The surface covered by this nanobody was a largely helical face of a bacterial DUF3791 domain-containing protein, where aromatic and aliphatic side chains lie among acidic ones. All structures and binding outcomes here were computed, and none was tested by experiment.

The target sequence was: MDKKLIRYTVACVNEFAANKSLTEKQAFYYLCNHGAMDFLVEFYDVEHTLSFEDAINDLTLVSQQNGGKIQ

The starting nanobody was: QVQLQESGGGLVQAGGSLRLSCAASGYTISTYNMGWYRQAPGKEREFVAAISSNGRTLYADSVKGRFTISRDNAKNTVYLQMNSLKPEDTAVYYCAAGRGFLGPAEYWGQGTQVTVSS

The predicted pose of the binder on its target:
């Protein structure tokens, strides 16, 4: 995994945590468990061009499609 | 403001094909992520397919391998080729455009009905 991808994924986890009032650990496990981390890695070329607000919305939707309950 | 107009819906037998078109006006779609969503009676609107401004595609598991999304920026149009249609594909299909890849979309079309008979 290259350094830009790692930095972006960490930033998204932190932004998701802040947006959803989770710890960074909770956000990381939630996103991993609902396929959102895999999505973020696979679609990095799209997601890193978006605002964090738009990226968080995408992560929220992907998680919900895979059984996640966080709005 | 982007205006989206869907066309190509109709009645088709199971196993058949349809091609939906979504013509955009009032703005160029080249910088938008585009998608198709559908809503069956009594159900929530659900994701079908998305195509990013740079051409990356994502499909719902229920349509993967059967549906293909594409875009033609010169014609300001997005397409959904639907093959091997099933009765459970029956729904109103909506075109959507936004800056986010999957949602929520900023602009929606009025929808086009697709009915798949068994």
């Amino acid at each position: 995994m290259d350094k830009k991808l790692i930095r972006y994924t960490v930033a998204c986890v932190n932004e998701f945590a802040a947006n959803k009032s989770l710890t960074e650990k909770q956000a990381f496990y939630y996103l991993c468990n609902h396929g959102a981390m895999d999505f973020l890695v696979e679609f990095y070329d799209v997601e890193h061009t978006l605002s964090f607000e738009d990226a968080i919305n995408d992560l929220t939707l992907v998680s919900q499609q895979n059984g996640g309950k966080i709005q | 403001q982007v205006q989206l107009q869907e066309s190509g819906g109709g009645l088709v037998q199971a196993g058949g094909s349809l091609r939906l078109s979504c013509a955009a006006s009032g703005y160029t779609i080249s910088t938008y992520n585009m998608g198709w969503y559908r809503q069956a009676p009594g159900k929530e609107r659900e994701f079908v397919a998305a195509i990013s401004s740079n051409g990356r595609t994502l499909y719902a598991d229920s349509v993967k391998g059967r549906f293909t999304i594409s875009r033609d920026n010169a014609k300001n149009t997005v397409y959904l080729q639907m093959n091997s249609l099933k009765p459970e594909d029956t729904a109103v299909y909506y075109c959507a455009a936004g800056r986010g890849f999957l949602g929520p979309a900023e602009y929606w079309g009025q929808g086009t009905q697709v009915t798949v008979s068994s």

Residues are numbered sequentially along each chain, without an antibody numbering scheme. At the outset, the binder's CDR2 lay over target F39, F43, D45 and V46, while CDR3 shared that hydrophobic patch and reached across to target N57, D58 and L61. Each step was made on, and compared with, the working design, meaning the best so far.

The first step was R56D in CDR2. The arginine had formed a salt bridge with target D45, hydrogen-bonded to the backbone of E42, and lain against F43 and V46. The mutation was predicted to diminish binding sharply, and no reliable pose emerged. A short carboxylate probably could not make the same contacts and was repelled by this acidic edge.

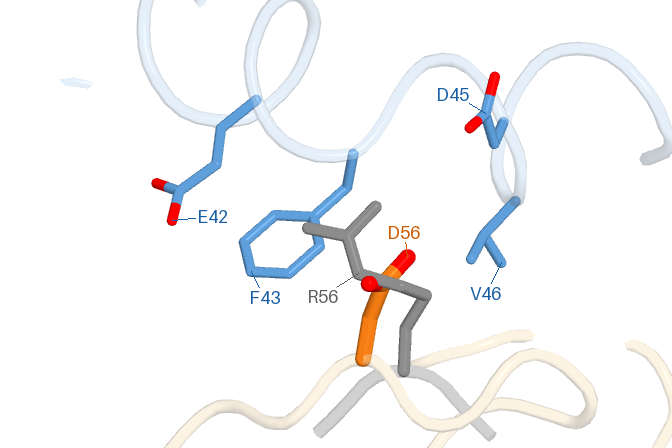
Binder R56D beside target E42, F43, D45 and V46, with the old side chain gray, the new one orange and target residues blue. The close-ups each come from a single predicted structure, whose polar contacts are dashed; the text follows the consensus of the predictions, so the two can differ.

Next came S52Y, at a CDR2 serine resting against target V46. This variant was predicted to bind far worse and could not be placed with confidence. Since even serine reached the valine, there was probably no room for a ring.

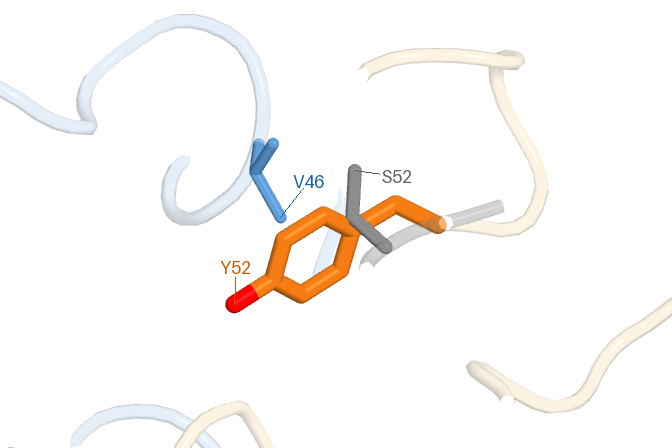
Binder S52Y with target V46.

In CDR3, G100D replaced a glycine that only grazed target L50, D54 and D58. Predicted binding fell steeply, leaving no dependable pose. The aspartate may have crowded the loop, restricted its backbone or repelled the target's aspartates.

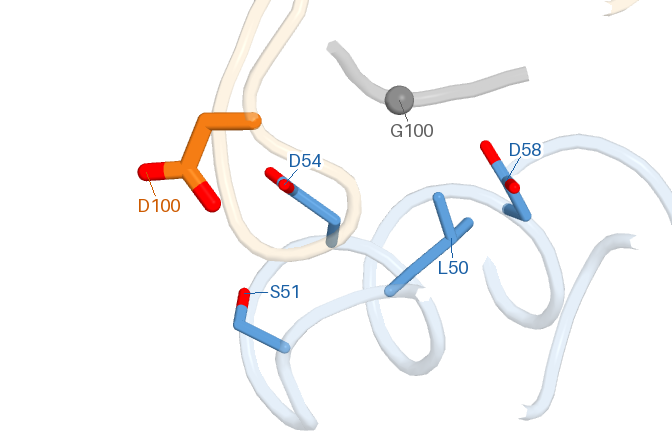
Binder G100D, laid onto the earlier design's pose, with target L50, S51, D54 and D58.

R56D was then paired with L102I. The arginine had engaged target E42, F43, D45 and V46, while the CDR3 leucine had touched target F39 and L61 and hydrogen-bonded through its backbone to D58. The pair was predicted to bind worse. Binder I102 kept the leucine's contacts and added target V62, but D56 merely leaned on target F43 and V46, and binder N54 lost its hydrogen bond to target D45. The missing polar contacts were the likelier cause.

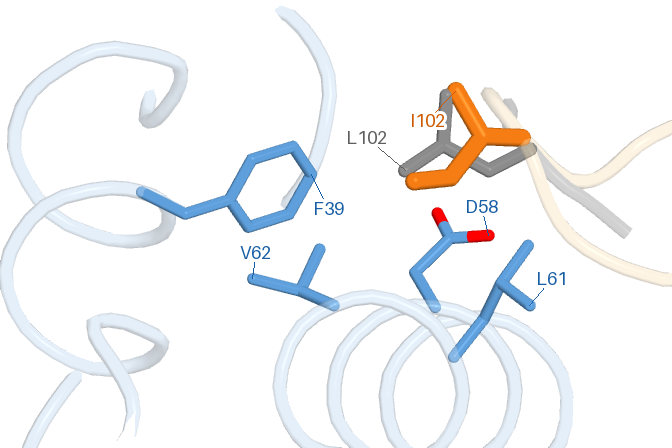
Binder L102I with target F39, D58, L61 and V62.

The following step combined T57I and F101R. Binder T57 had only brushed target F43, whereas F101 sat against target F39, F43 and V46, its backbone bonded to D58. A large drop in binding was predicted, with no trustworthy pose. Putting a charge in place of a ring on that hydrophobic patch seemed the main problem, although neither mutation was tried alone.

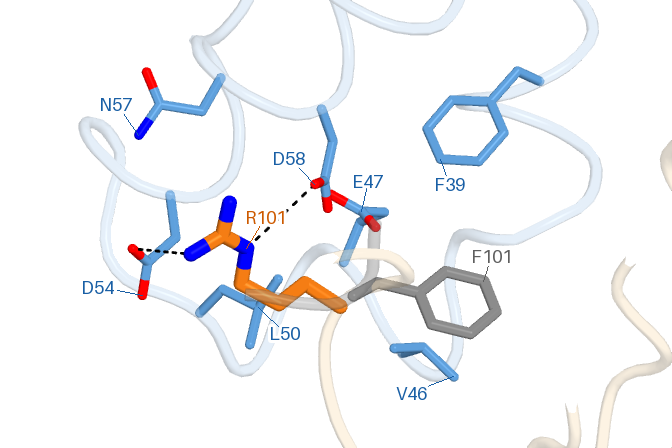
Binder F101R with target F39, V46, E47, L50, D54, N57 and D58.

R56M and L102F changed both the arginine paired with target D45 and the leucine lying on target F39 and L61. Together they were predicted to diminish binding greatly, and the complex was left poorly defined. Methionine cannot form a salt bridge, and phenylalanine may have been too bulky for the leucine's site.

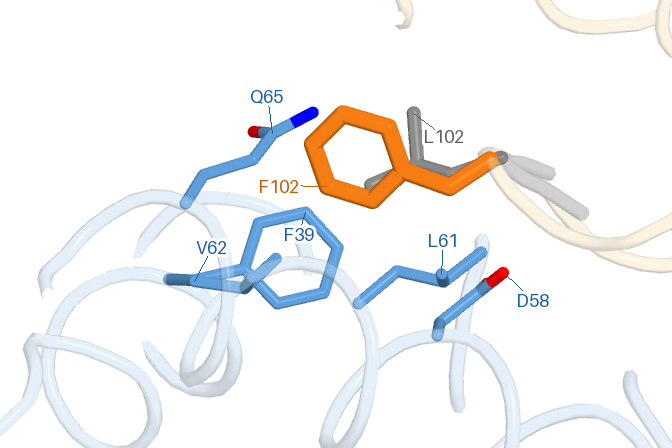
Binder L102F with target F39, D58, L61, V62 and Q65.

P104D altered a CDR3 proline that rested on target N57. The variant was predicted to bind much worse. The aspartate scarcely reached N57, and over in CDR2, binder N54 lost its bond to target D45. Those changes seemed small for such a drop; an added negative charge near an acidic face may have contributed.

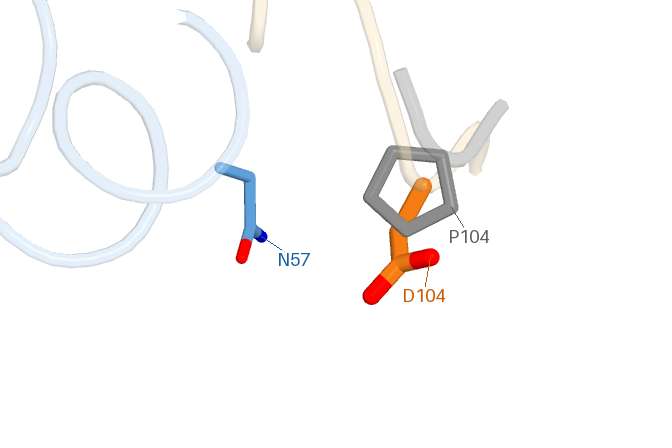
Binder P104D with target N57.

S52A, L102I and G103T were introduced together. The serine had touched target V46, the leucine target F39, D58 and L61, and the glycine had offered just a backbone hydrogen bond to target D58. This combination was predicted to boost binding and became the working design. Binder A52 and I102 kept their predecessors' contacts, while T103 preserved the backbone bond, added a side-chain bond to target D58, and met N57 and L61. Binder R56 lost its bond to target E42, and binder P104 slipped off target N57. Threonine's hydroxyl and methyl suited a spot where an acid adjoins a leucine, a plausible source of the gain, though it was not isolated.

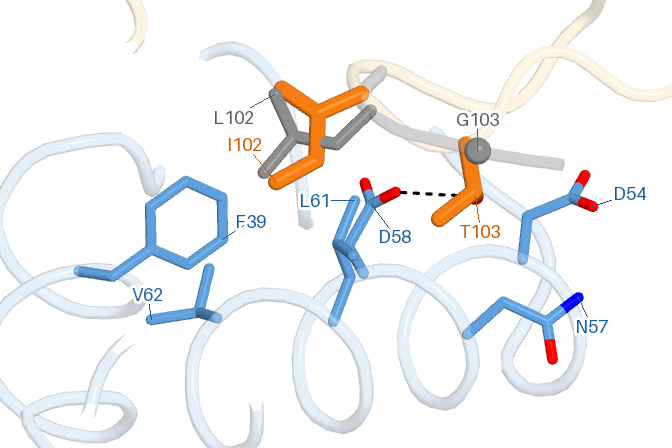
Binder L102I and G103T with target F39, D54, N57, D58, L61 and V62.

On that background came R56V, I102M and T103Y, replacing the arginine bridged to target D45, the isoleucine on target F39 and L61, and the threonine bonded to target D58. The result was predicted to bind far worse, and its pose was uncertain. Valine could not pair with D45, and tyrosine was probably too long to reproduce the threonine's bond, but the damage could not be apportioned.

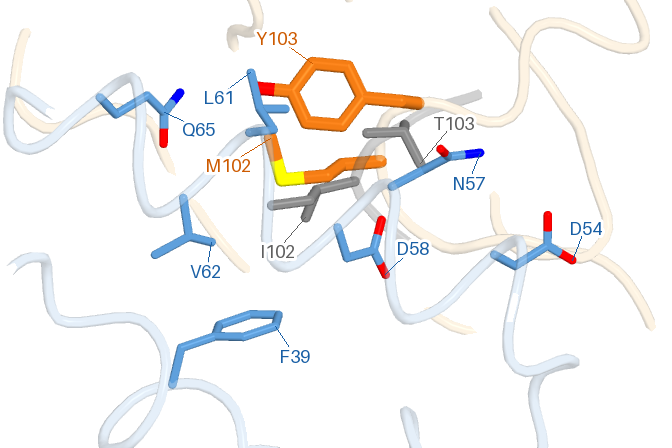
Binder T103Y and I102M, laid onto the earlier design's pose, with target F39, D54, N57, D58, L61, V62 and Q65.

L58F and G98L followed. Binder L58, in CDR2, had lain on target F39 and F43, while G98, in CDR3, had no stable contact with the target. The pair was predicted to boost binding greatly and was carried forward. Binder F58 kept both aromatic partners and extended to target V62; L98 still made no lasting contact. Binder R99 now formed a salt bridge with target E53 and lay against D54, and binder R56 regained its bond to target E42. Meanwhile, binder I102 left target F39, and T103 left target L61. The larger ring probably covered the hydrophobic patch more fully, but L98 may also have helped by reshaping CDR3.

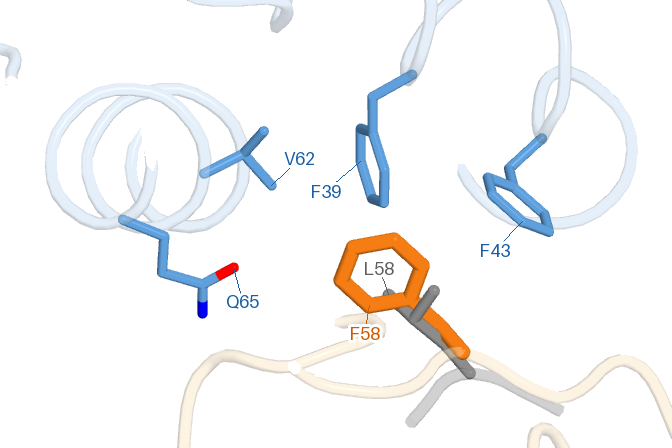
Binder L58F with target F39, F43, V62 and Q65.

The next step joined R99G with I102V. The arginine had formed salt bridges with target E53 and D54, and the isoleucine had touched target D58 and L61. These mutations were predicted to diminish binding. Binder G99 only skimmed target L50 and D54, whereas V102 kept the isoleucine's contacts and reached target F39, and binder T103 gained a bond to the backbone of target N57. Losing the positive charge, or loosening the loop with glycine, probably outweighed those gains.

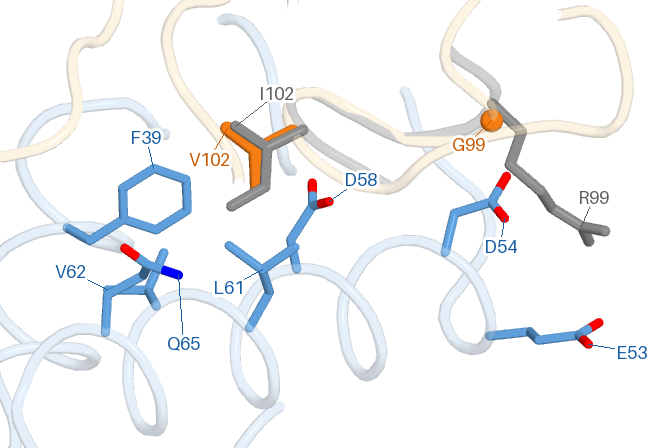
Binder I102V and R99G with target F39, E53, D54, D58, L61, V62 and Q65.

R56D was then made alone on the current working design, where the arginine again engaged target E42, F43, D45 and V46. It was predicted to bind worse. The aspartate retained only target V46, and binder N54 once more lost its bond to target D45, suggesting that the arginine helped hold its neighbour in place.

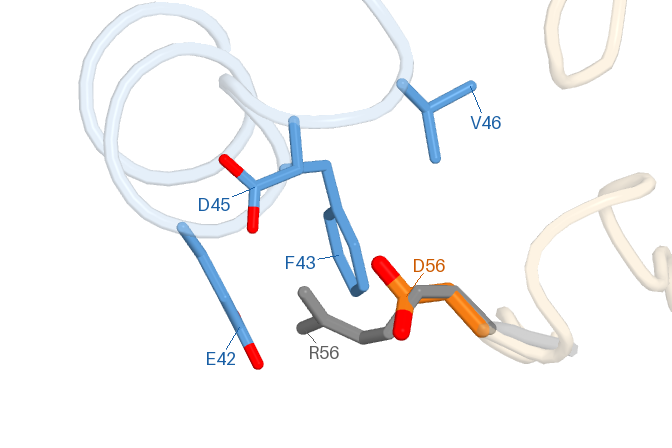
Binder R56D with target E42, F43, D45 and V46.

P104G replaced a proline that by now made only glancing contact with target L61. The variant was predicted to bind better and took over as the working design. Glycine itself made no persistent contact, but binder I102 returned to target F39, and both T103 and the binder's framework residue F47 settled against target L61. Binder R99 lost its salt bridge to target E53. A freer backbone may have let the loop seat more closely, without the charge that aspartate had brought to this position.

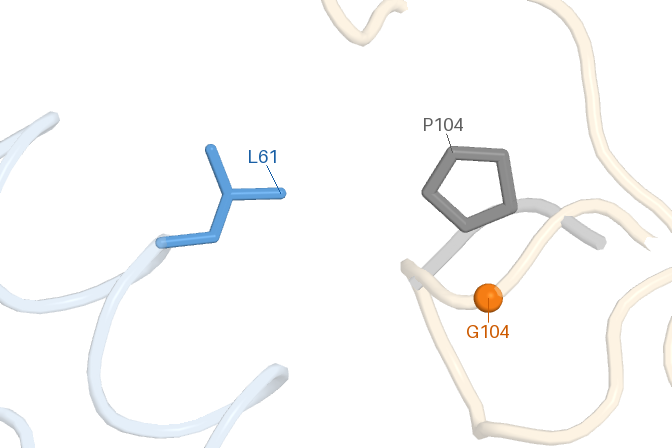
Binder P104G with target L61.

F58M, G100P and I102N came next. The phenylalanine had covered target F39, F43 and V62, the glycine had passed lightly by target L50, D54 and D58, and the isoleucine had met target F39, D58 and L61. Predicted binding dropped heavily, and no convincing pose remained. Losing the ring, stiffening the loop and putting an amide on hydrophobic surface could each have contributed.

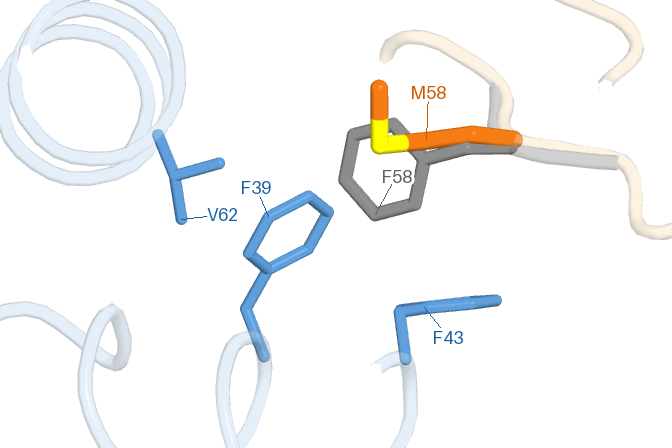
Binder F58M, laid onto the earlier design's pose, with target F39, F43 and V62.

R56I and F58L removed the arginine that engaged target E42 and D45 and the ring that spanned target F39, F43 and V62. The double mutant was predicted to bind worse. Binder I56 touched target F43 and V46 but made no polar bonds, and L58 fell short of target V62. Binder F47 also lost target L61, and binder N54 lost target D45. Hydrophobic contact alone apparently could not replace the arginine, though the smaller residue at 58 may have shared the blame.

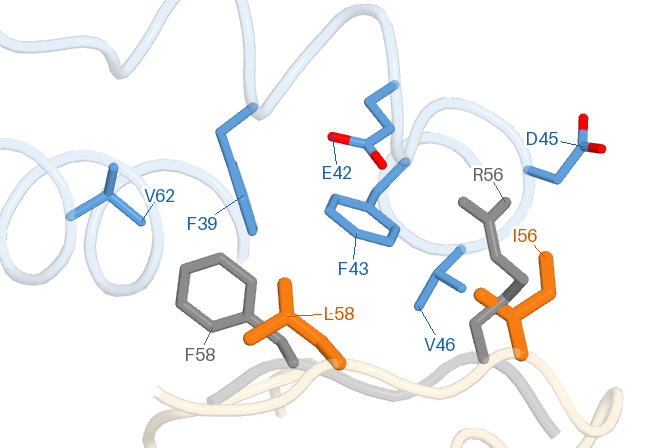
Binder R56I and F58L with target F39, E42, F43, D45, V46 and V62.

Another step brought together T57S, G100R and F101Y. The threonine had been marginally in touch with target F43, and the glycine with target L50, D54 and D58, while the phenylalanine lay on target F39, F43 and V46. They were predicted to diminish binding severely, with no credible pose. Despite the nearby acids, arginine may not have fitted the glycine's place, and the tyrosine's hydroxyl may have been buried without a partner.

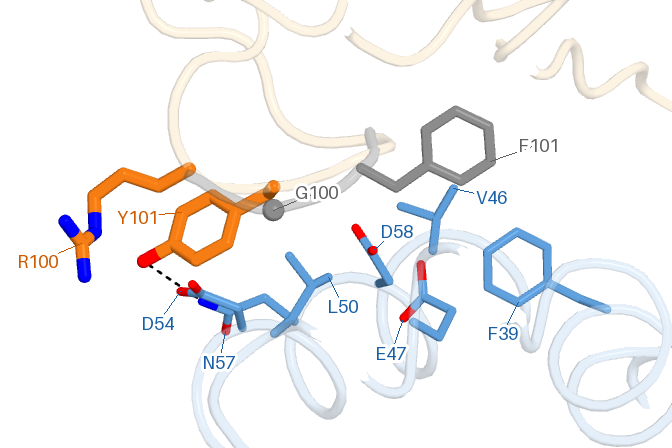
Binder F101Y and G100R with target F39, V46, E47, L50, D54, N57 and D58.

N54R, F58E and G100P changed the asparagine bonded to target D45, the ring on target F39, F43 and V62, and the glycine beside target L50, D54 and D58. This variant was predicted to bind far worse and had no well-defined placement. Glutamate on an aromatic patch was an obvious suspect, as was proline in the loop, so the step said little about N54R itself.

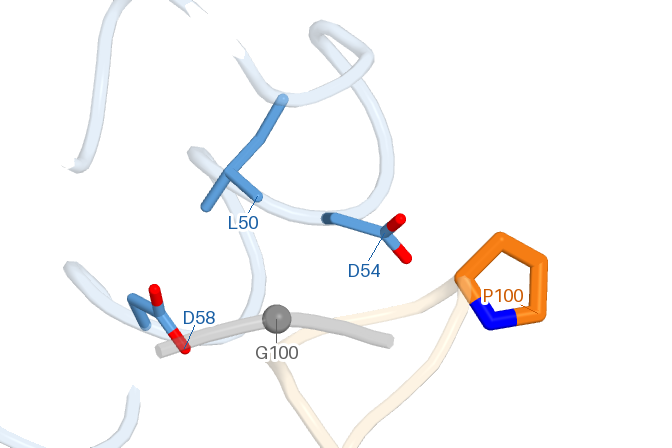
Binder G100P, laid onto the earlier design's pose, with target L50, D54 and D58.

The best design overall was the one reached with P104G, carrying S52A, L58F, G98L, L102I, G103T and P104G. It had a confidently modelled interface and was predicted to bind far better than the starting nanobody.

Its sequence was: QVQLQESGGGLVQAGGSLRLSCAASGYTISTYNMGWYRQAPGKEREFVAAIASNGRTFYADSVKGRFTISRDNAKNTVYLQMNSLKPEDTAVYYCAALRGFITGAEYWGQGTQVTVSS

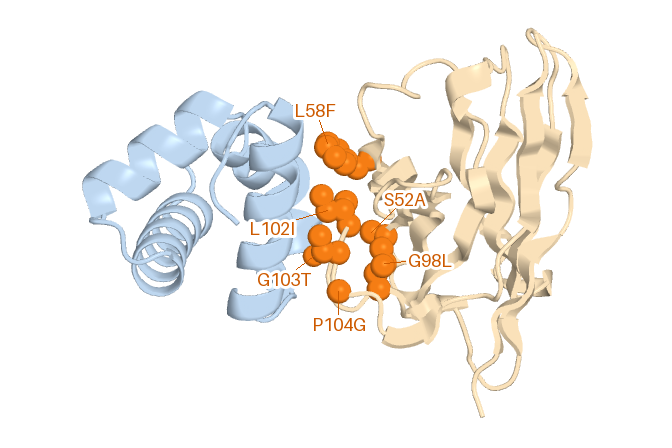
The whole final complex, with the target pale blue, the binder pale orange and side chains that differ from the start as orange spheres.

Taken together, the predictions favored hydrophobic cover for target F39, F43, V46, L61 and V62. The best design supplied it with phenylalanines at binder 58 and 101, a branched aliphatic residue at 102, a small residue at 52 and framework F47. Around that core, they favored polar partners for the target's acids: binder R56 and N54 at target D45, and the backbone of binder 101 to 103, plus the T103 hydroxyl, at target D58. Glycine was preferred at binder 100 and 104, and L98 and R99 were reasonable to keep, although their separate contributions were unresolved.

The predictions argued against aspartate at binder 56, 100 or 104 and against a bulky ring at 52, and every variant lacking R56 fared worse. Less directly, since these mutations came with others, they discouraged charged residues at binder 58 or 101, polar or aromatic ones at 102, and a large ring at 103.